Substitutions in a minibinder against an oyster brevican core protein-like target

A tryptophan, set in a helix beside a proline, was the most distinctive residue of the binding site on this brevican core protein-like sequence from Ostreidae. The binder was a miniprotein of 63 residues. All structures and effects described here were computed predictions, plausible but not verified by measurement.

Target sequence: MACKLPVHALIFVFTFTICTGQGCHHGWLAFKDKCYMISDMRESWPTASSYCLSYHGKLAEPTSVEEQAFLSHHLQRHYYWIGISDVIVEDQWIYSSTQHSLLFKNWRHGQPDGESDENCALMDGYSQGLWRDYNCHIGERFICEMAMEESSSQSHILG

Starting binder: MTLEEFEEIVSELIKFLEKNGEETDELKKFLEKLKKDGKVTRIQIEFIMSVTTFQALKAAEKQ

This is the structural model for those sequences.
Amino acid sequence: MACKLPVHALIFVFTFTICTGQGCHHGWLAFKDKCYMISDMRESWPTASSYCLSYHGKLAEPTSVEEQAFLSHHLQRHYYWIGISDVIVEDQWIYSSTQHSLLFKNWRHGQPDGESDENCALMDGYSQGLWRDYNCHIGERFICEMAMEESSSQSHILG
Amino acid sequence: MTLEEFEEIVSELIKFLEKNGEETDELKKFLEKLKKDGKVTRIQIEFIMSVTTFQALKAAEKQ
Repeated sequence: MACKLPVHALIFVFTFTICTGQGCHHGWLAFKDKCYMISDMRESWPTASSYCLSYHGKLAEPTSVEEQAFLSHHLQRHYYWIGISDVIVEDQWIYSSTQHSLLFKNWRHGQPDGESDENCALMDGYSQGLWRDYNCHIGERFICEMAMEESSSQSHILG
Repeated sequence: MTLEEFEEIVSELIKFLEKNGEETDELKKFLEKLKKDGKVTRIQIEFIMSVTTFQALKAAEKQ
């Protein structure tokens, strides 16, 4: 139930917000200021990316050891696409959303060992989330991330 | 979509990212090679369209 009344709504919004404390879509994982979806479905890298975009998110772009450890803990023994590739310039691995060079690397030993047709990165759930390069057209599971809902577009009010 | 239309999309993406203070070196290298070779792969097109869509969505959220 949502409360949209003037001053009394502000009081209810405060109380309701404390009671619910939610910032992620149902079934998504929360970690720090982000929400993550670890898919059961398999898609090519571009299709997986489009799927994440439909939630106004992106393929996960790990930037720290802590984020990587969190994600690794939640993987099953499958491959999971992430938002890192060298598609536009071979051997230059970048974050897809910002085009920046990697701030953090978690490559499996000997990776990327890229043939010219392995331009997308995945987390290897068989190796506790270590990264490897792989053919972007192969259907694999994937991880979406998005910023946790902050405030301006969302109000939860108990009447 | 023609190769010329795609080159324009890449060029506009570069201008947009520069305006926002983002890195564009790799995209500029890509655009130069694209113009020289006149070739692009399907995955490269999909990549550029995905980045463009993400940036458009982020810009709309700031408004």

At the start, binder helix 3 lay across target W45, P46, S49, L53 and the neighbouring loops. Helix 2 met the target around I88, and the binder loop before it reached target H100. Each design was made from, and compared with, the best one so far, termed the parent sequence.

(1) Introducing K to E at position 29 gave a decline in predicted binding. In helix 2, binder K29 had only grazed target V89, whereas the glutamate packed against it. Target I88 also exchanged its contact with binder L27 for one with binder I48. A carboxylate held against a nonpolar valine may have lost hydration without gaining a polar partner. The substitution was dropped.

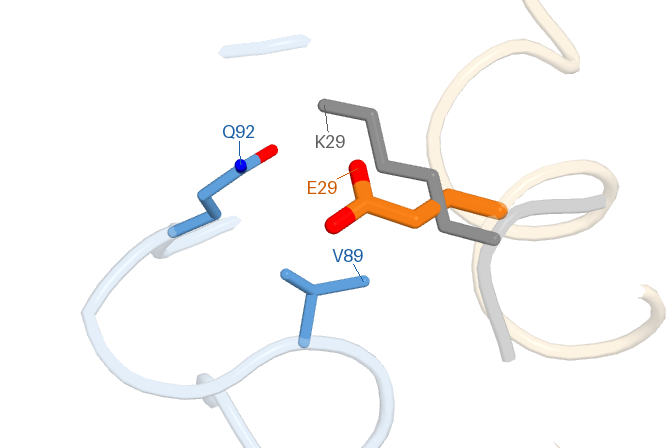
K to E at position 29 near target V89 and Q92, with the old side chain gray, the new one orange and target residues blue. These views use one predicted model apiece and draw its polar contacts as dashes; the text goes by what most predictions agree on, which may be fewer bonds.

(2) Put simply, Q to S at position 44 with L to E at position 57 made the binder stick far less tightly in the prediction. Both positions lay in helix 3. Binder Q44 had rested on target V87 and hydrogen-bonded to its backbone, while L57 had just brushed target L53 and H56. The variant could not be placed reliably, leaving its contacts unknown. Serine may have been too short for the backbone bond, or glutamate ill suited to a leucine neighbour. Neither was kept.

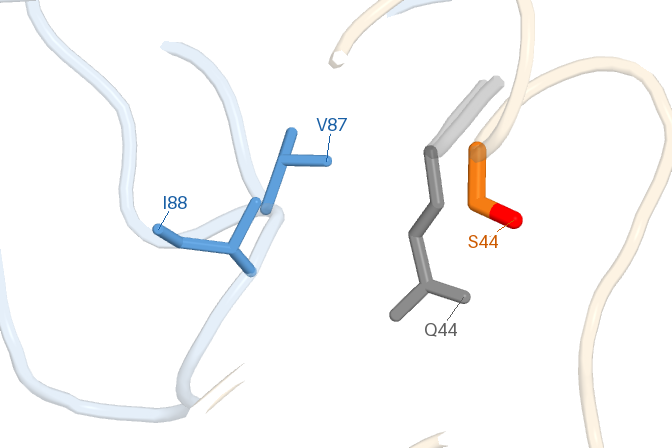
Q to S at position 44 near target V87 and I88, with the variant superimposed on the parent's pose.

(3) After F to E at position 30 and F to M at position 47, the binder was predicted to hold the target much more loosely than the parent sequence did. F30 in helix 2 had covered target I88, and F47 in helix 3 had sat among target W45, V87, I88, S96 and Q99. No trustworthy arrangement of the new complex emerged. Removing both rings probably undermined the nonpolar packing around I88, although the share of each substitution was unknown. Both were discarded.

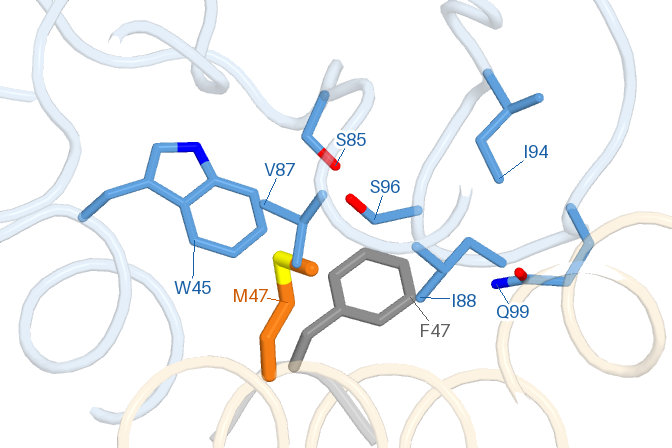
F to M at position 47, overlaid on the parent's pose, with target W45, S85, V87, I88, I94, S96 and Q99.

(4) The finding for T to F at position 53 was that computed binding deteriorated. Threonine and phenylalanine at this helix 3 position both lay against target L53, so the larger side chain found no new partner. The contacts did not explain the decline, and threonine was retained.

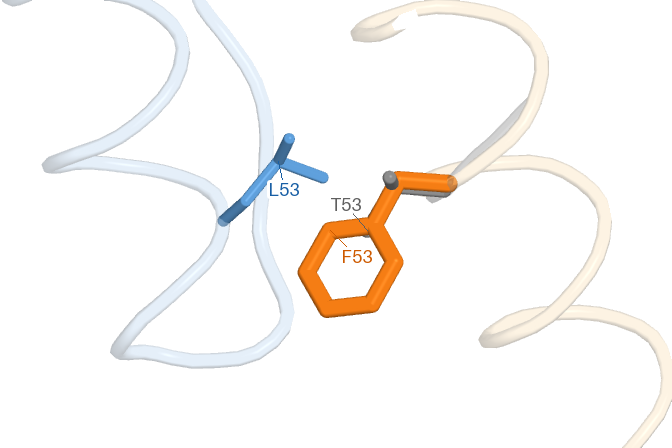
T to F at binder position 53 beside target L53.

(5) Following F to Y at position 54, the modelled complex showed improved binding. This helix 3 ring kept its contacts with target L53, G57, K58 and S97. Elsewhere, binder K58 formed a salt bridge with target E150, although binder E61 also came near that like charge. The hydroxyl made no identified hydrogen bond, so the gain may have reflected the salt bridge or a better match to partly polar surroundings. This design became the parent sequence.

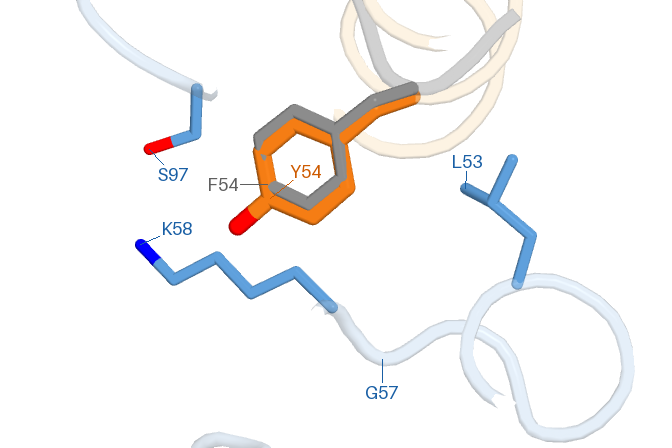
F to Y at position 54 with target L53, G57, K58 and S97.

(6) Introducing L to F at position 27 produced a large decline in predicted binding. In the parent sequence this helix 2 leucine touched target Q99. Phenylalanine reached target I88 as well, and binder E26 gained target I94. However, target E150 lost both its salt bridge to binder K58 and its proximity to binder E61. The bulkier ring may have shifted the binder's seating at a cost that added contacts could not repay. Leucine stayed.

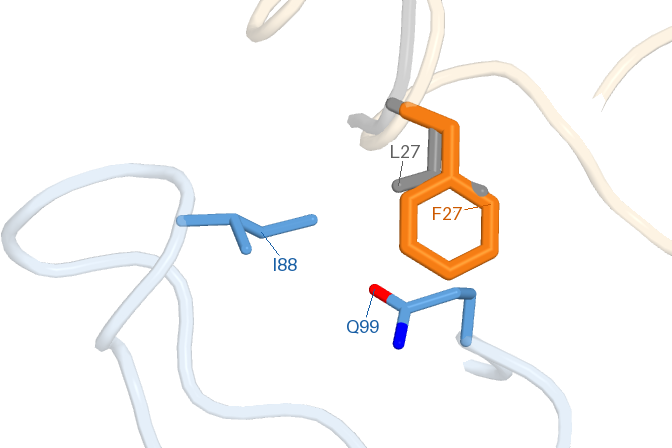
L to F at position 27 with target I88 and Q99.

(7) In short, E to I at position 23 was predicted to make the binder stick far less tightly. The loop glutamate had leaned on target H100, whereas isoleucine found no lasting partner. Target V87 lost its backbone hydrogen bond to binder Q44 and its packing with binder I43, which picked up target H137. Binder E26 also left target Q92. These distant changes suggested that the loop helped position the rest of the interface. The substitution was rejected.

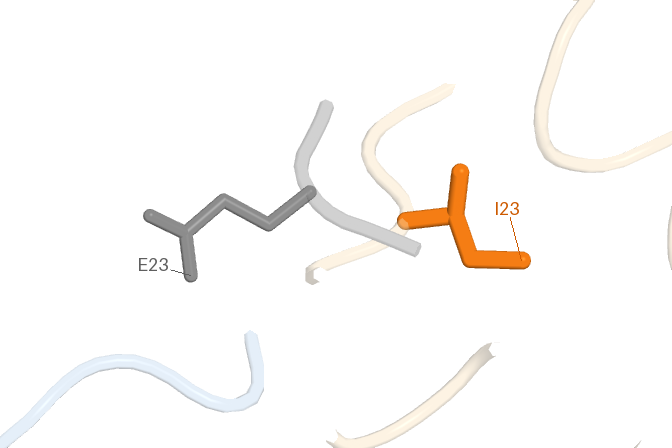
E to I at position 23, with the parent laid onto the new pose and no target residue near enough to draw.

(8) After K to A at position 58, the binder was expected to hold the target more loosely than the parent sequence did. This helix 3 lysine had hydrogen-bonded to the backbone of target H56 and lain against target E150 in a salt bridge. Alanine, lacking both reach and charge, made no persistent contact. Loss of those polar interactions was the likely cause, and lysine was kept.

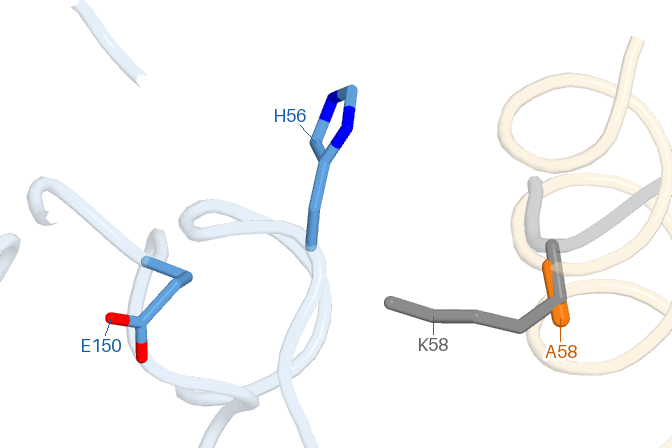
K to A at binder position 58 with target H56 and E150.

(9) For E to K at position 23 with I to F at position 43, the result was that predicted binding deteriorated. The loop lysine still touched target H100. In helix 3, phenylalanine kept the isoleucine's contacts with target P46, V87 and C136 and added W45 and C120. Binder E22 gained packing with target T98 and H100, and binder F47 with target S85, but binder E46 came off target P46. Either charge reversal or crowding by the ring could have outweighed the broader contact. Neither substitution was carried forward.

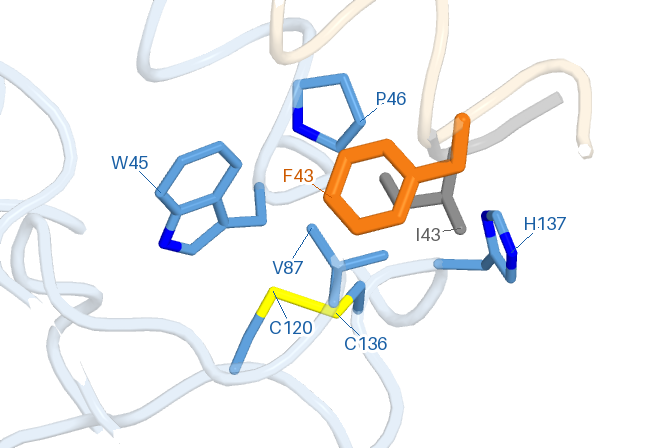
I to F at position 43 with target W45, P46, V87, C120, C136 and H137.

(10) Following K to R at position 29, the modelled complex showed impaired binding. Arginine preserved the positive charge on helix 2 and, like lysine, only skimmed target V89. The contacts offered no explanation, and the parent sequence stood.

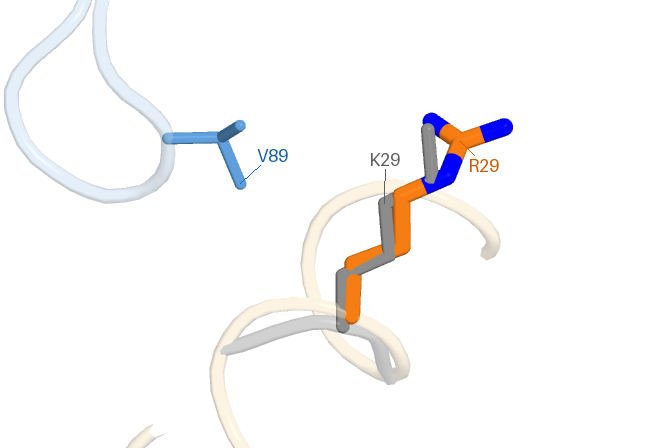
K to R at position 29 beside target V89.

(11) Introducing E to F at position 26 and Y to K at position 54 brought a steep decline in computed binding. E26 in helix 2 had lain against target V89 and Q92, and Y54 in helix 3 had spanned target L53, G57, K58 and S97. The variant's placement was too uncertain to assign contacts. A flexible lysine was plausibly a poor replacement for a broad ring, but the new phenylalanine could also have contributed. Both were dropped.

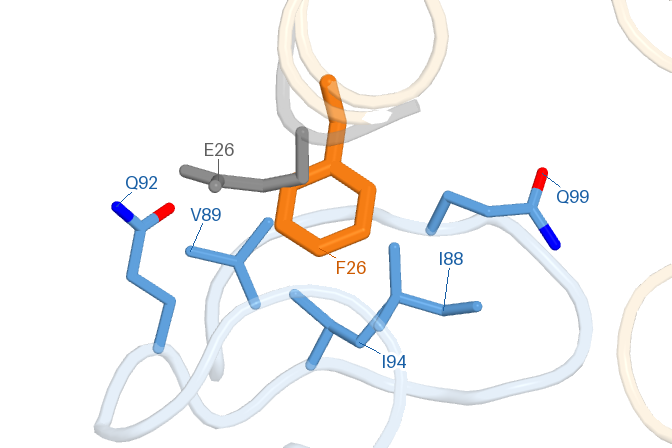
E to F at position 26 with target I88, V89, Q92, I94 and Q99.

(12) Put simply, E to K at position 23 with Y to R at position 54 made the modelled binder stick less tightly. The loop lysine again maintained contact with target H100. Arginine in helix 3 kept only target S97, giving up L53, G57 and K58. Binder V51 replaced F47 against target Q99, and the hydrogen bonds from binder E22 to target H100 and from binder S50 to target S49 disappeared. The lost packing suggested that position 54 suited a ring, although the substitutions were not tested separately. The parent sequence was unchanged.

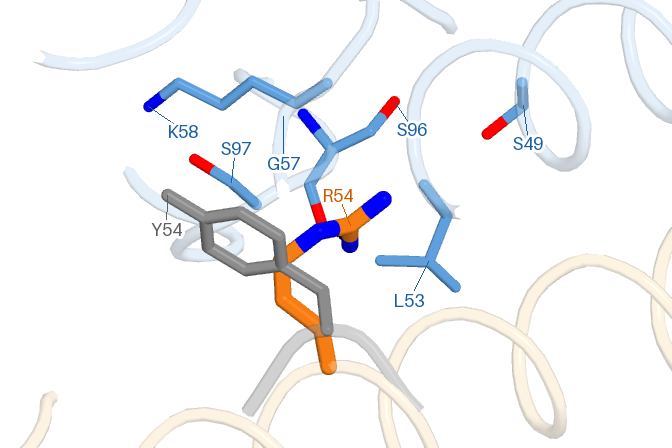
Y to R at position 54 with target S49, L53, G57, K58, S96 and S97.

(13) After F to Y at position 47 and Q to H at position 55, the binder was predicted to hold the target more tightly than the parent sequence did. In helix 3, tyrosine preserved the packing against target W45, V87, I88 and S96, and turned the contact with target Q99 into a hydrogen bond. Histidine bonded to the backbone of target S97 as glutamine had, and binder E26 gained target I94. Satisfying an amide at the edge of a nonpolar patch was a plausible benefit, but neither substitution could be credited alone. Both entered the parent sequence.

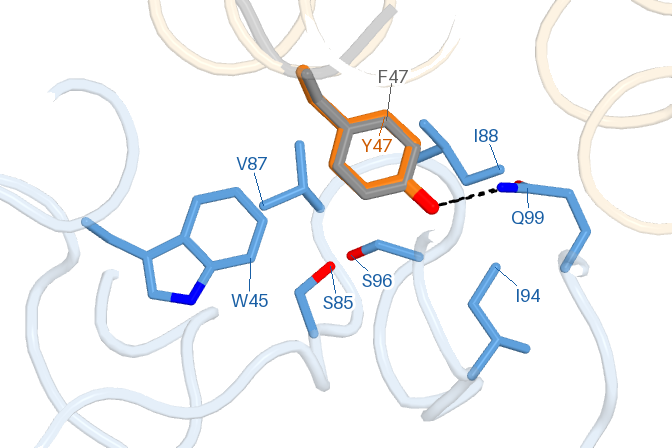
F to Y at position 47 with target W45, S85, V87, I88, I94, S96 and Q99.

(14) The finding for Y to R at position 47 was that predicted binding deteriorated sharply. The substitution removed the helix 3 ring that had nestled among target W45, V87, I88 and S96 and bonded to Q99. No dependable binding geometry was obtained for the variant. Burying a positive charge among these uncharged residues was probably costly, and tyrosine was retained.

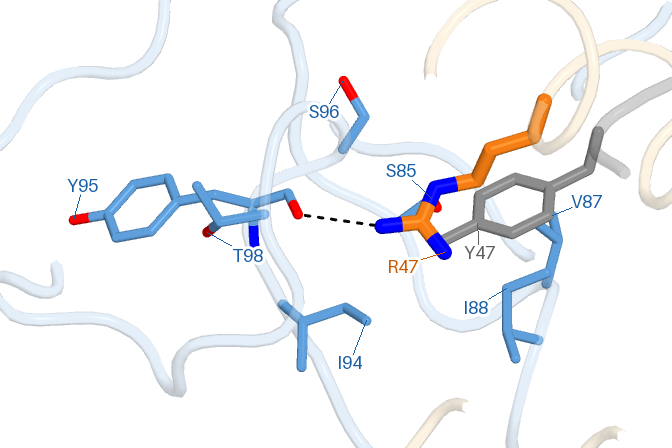
Y to R at position 47 with target S85, V87, I88, I94, Y95, S96 and T98.

(15) Following E to N at position 46, the modelled complex showed essentially unchanged binding. Either side chain on helix 3 rested against target P46, suggesting that this contact did not need a charge. New contacts of binder I43, Y47 and L57 with target H137, Q99 and H56, respectively, brought no clear benefit. The parent sequence kept its glutamate.

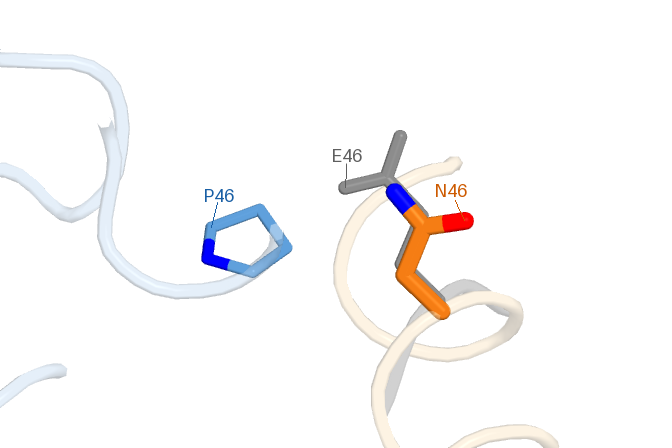
E to N at binder position 46 beside target P46.

(16) Introducing S to N at position 50 gave an improvement in predicted binding. The helix 3 serine had hydrogen-bonded to target S49. Asparagine instead bonded to target S50 and the backbone of target P46, and lay against target L53, while binder L57 settled onto target H56. The longer amide, with separate donor and acceptor groups, probably bridged this stretch of target helix better than a short hydroxyl could. The substitution was adopted.

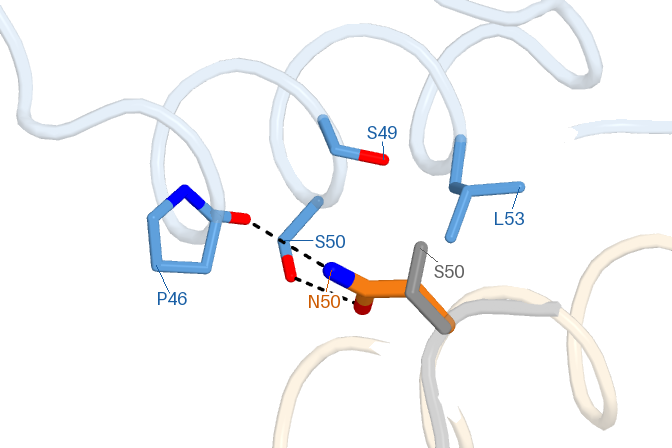
S to N at binder position 50 with target P46, S49, S50 and L53.

Design 16 was the best overall and was predicted to bind far better than the starting binder, with a confidently modelled interface. It carried F to Y at positions 47 and 54, S to N at position 50 and Q to H at position 55, all in helix 3.

Final binder: MTLEEFEEIVSELIKFLEKNGEETDELKKFLEKLKKDGKVTRIQIEYIMNVTTYHALKAAEKQ

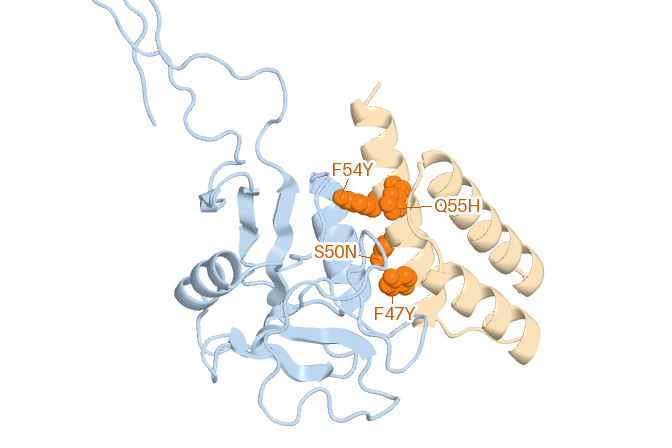
The whole final complex, with the target pale blue, the binder pale orange and side chains that differ from the start shown as orange spheres.

The predictions favored a binder helix with aromatic rings at positions 47 and 54, the first against target W45, V87 and I88 and the second between target L53 and S97. Tyrosine filled both places in the best design. Around them, the favored side chains could hydrogen-bond to the target backbone: binder Q44 to V87, N50 to P46, H55 to S97 and K58 to H56. The salt bridge to target E150 was absent from the final model and so appeared dispensable. Binder L27 and F30 against target I88, I43 against target P46, V87 and C136, and E23 against target H100 supplied further packing.

The predictions disfavored arginine at position 47, alanine at 58, isoleucine at 23, phenylalanine at 27 or 53, and glutamate or arginine at 29. Designs with a charge at 30 or 54, serine at 44 or phenylalanine at 43 also fared worse, although each carried a second substitution. Overall, the models favored keeping the aromatic packing and adding well-placed, uncharged polar groups over adding hydrophobic bulk.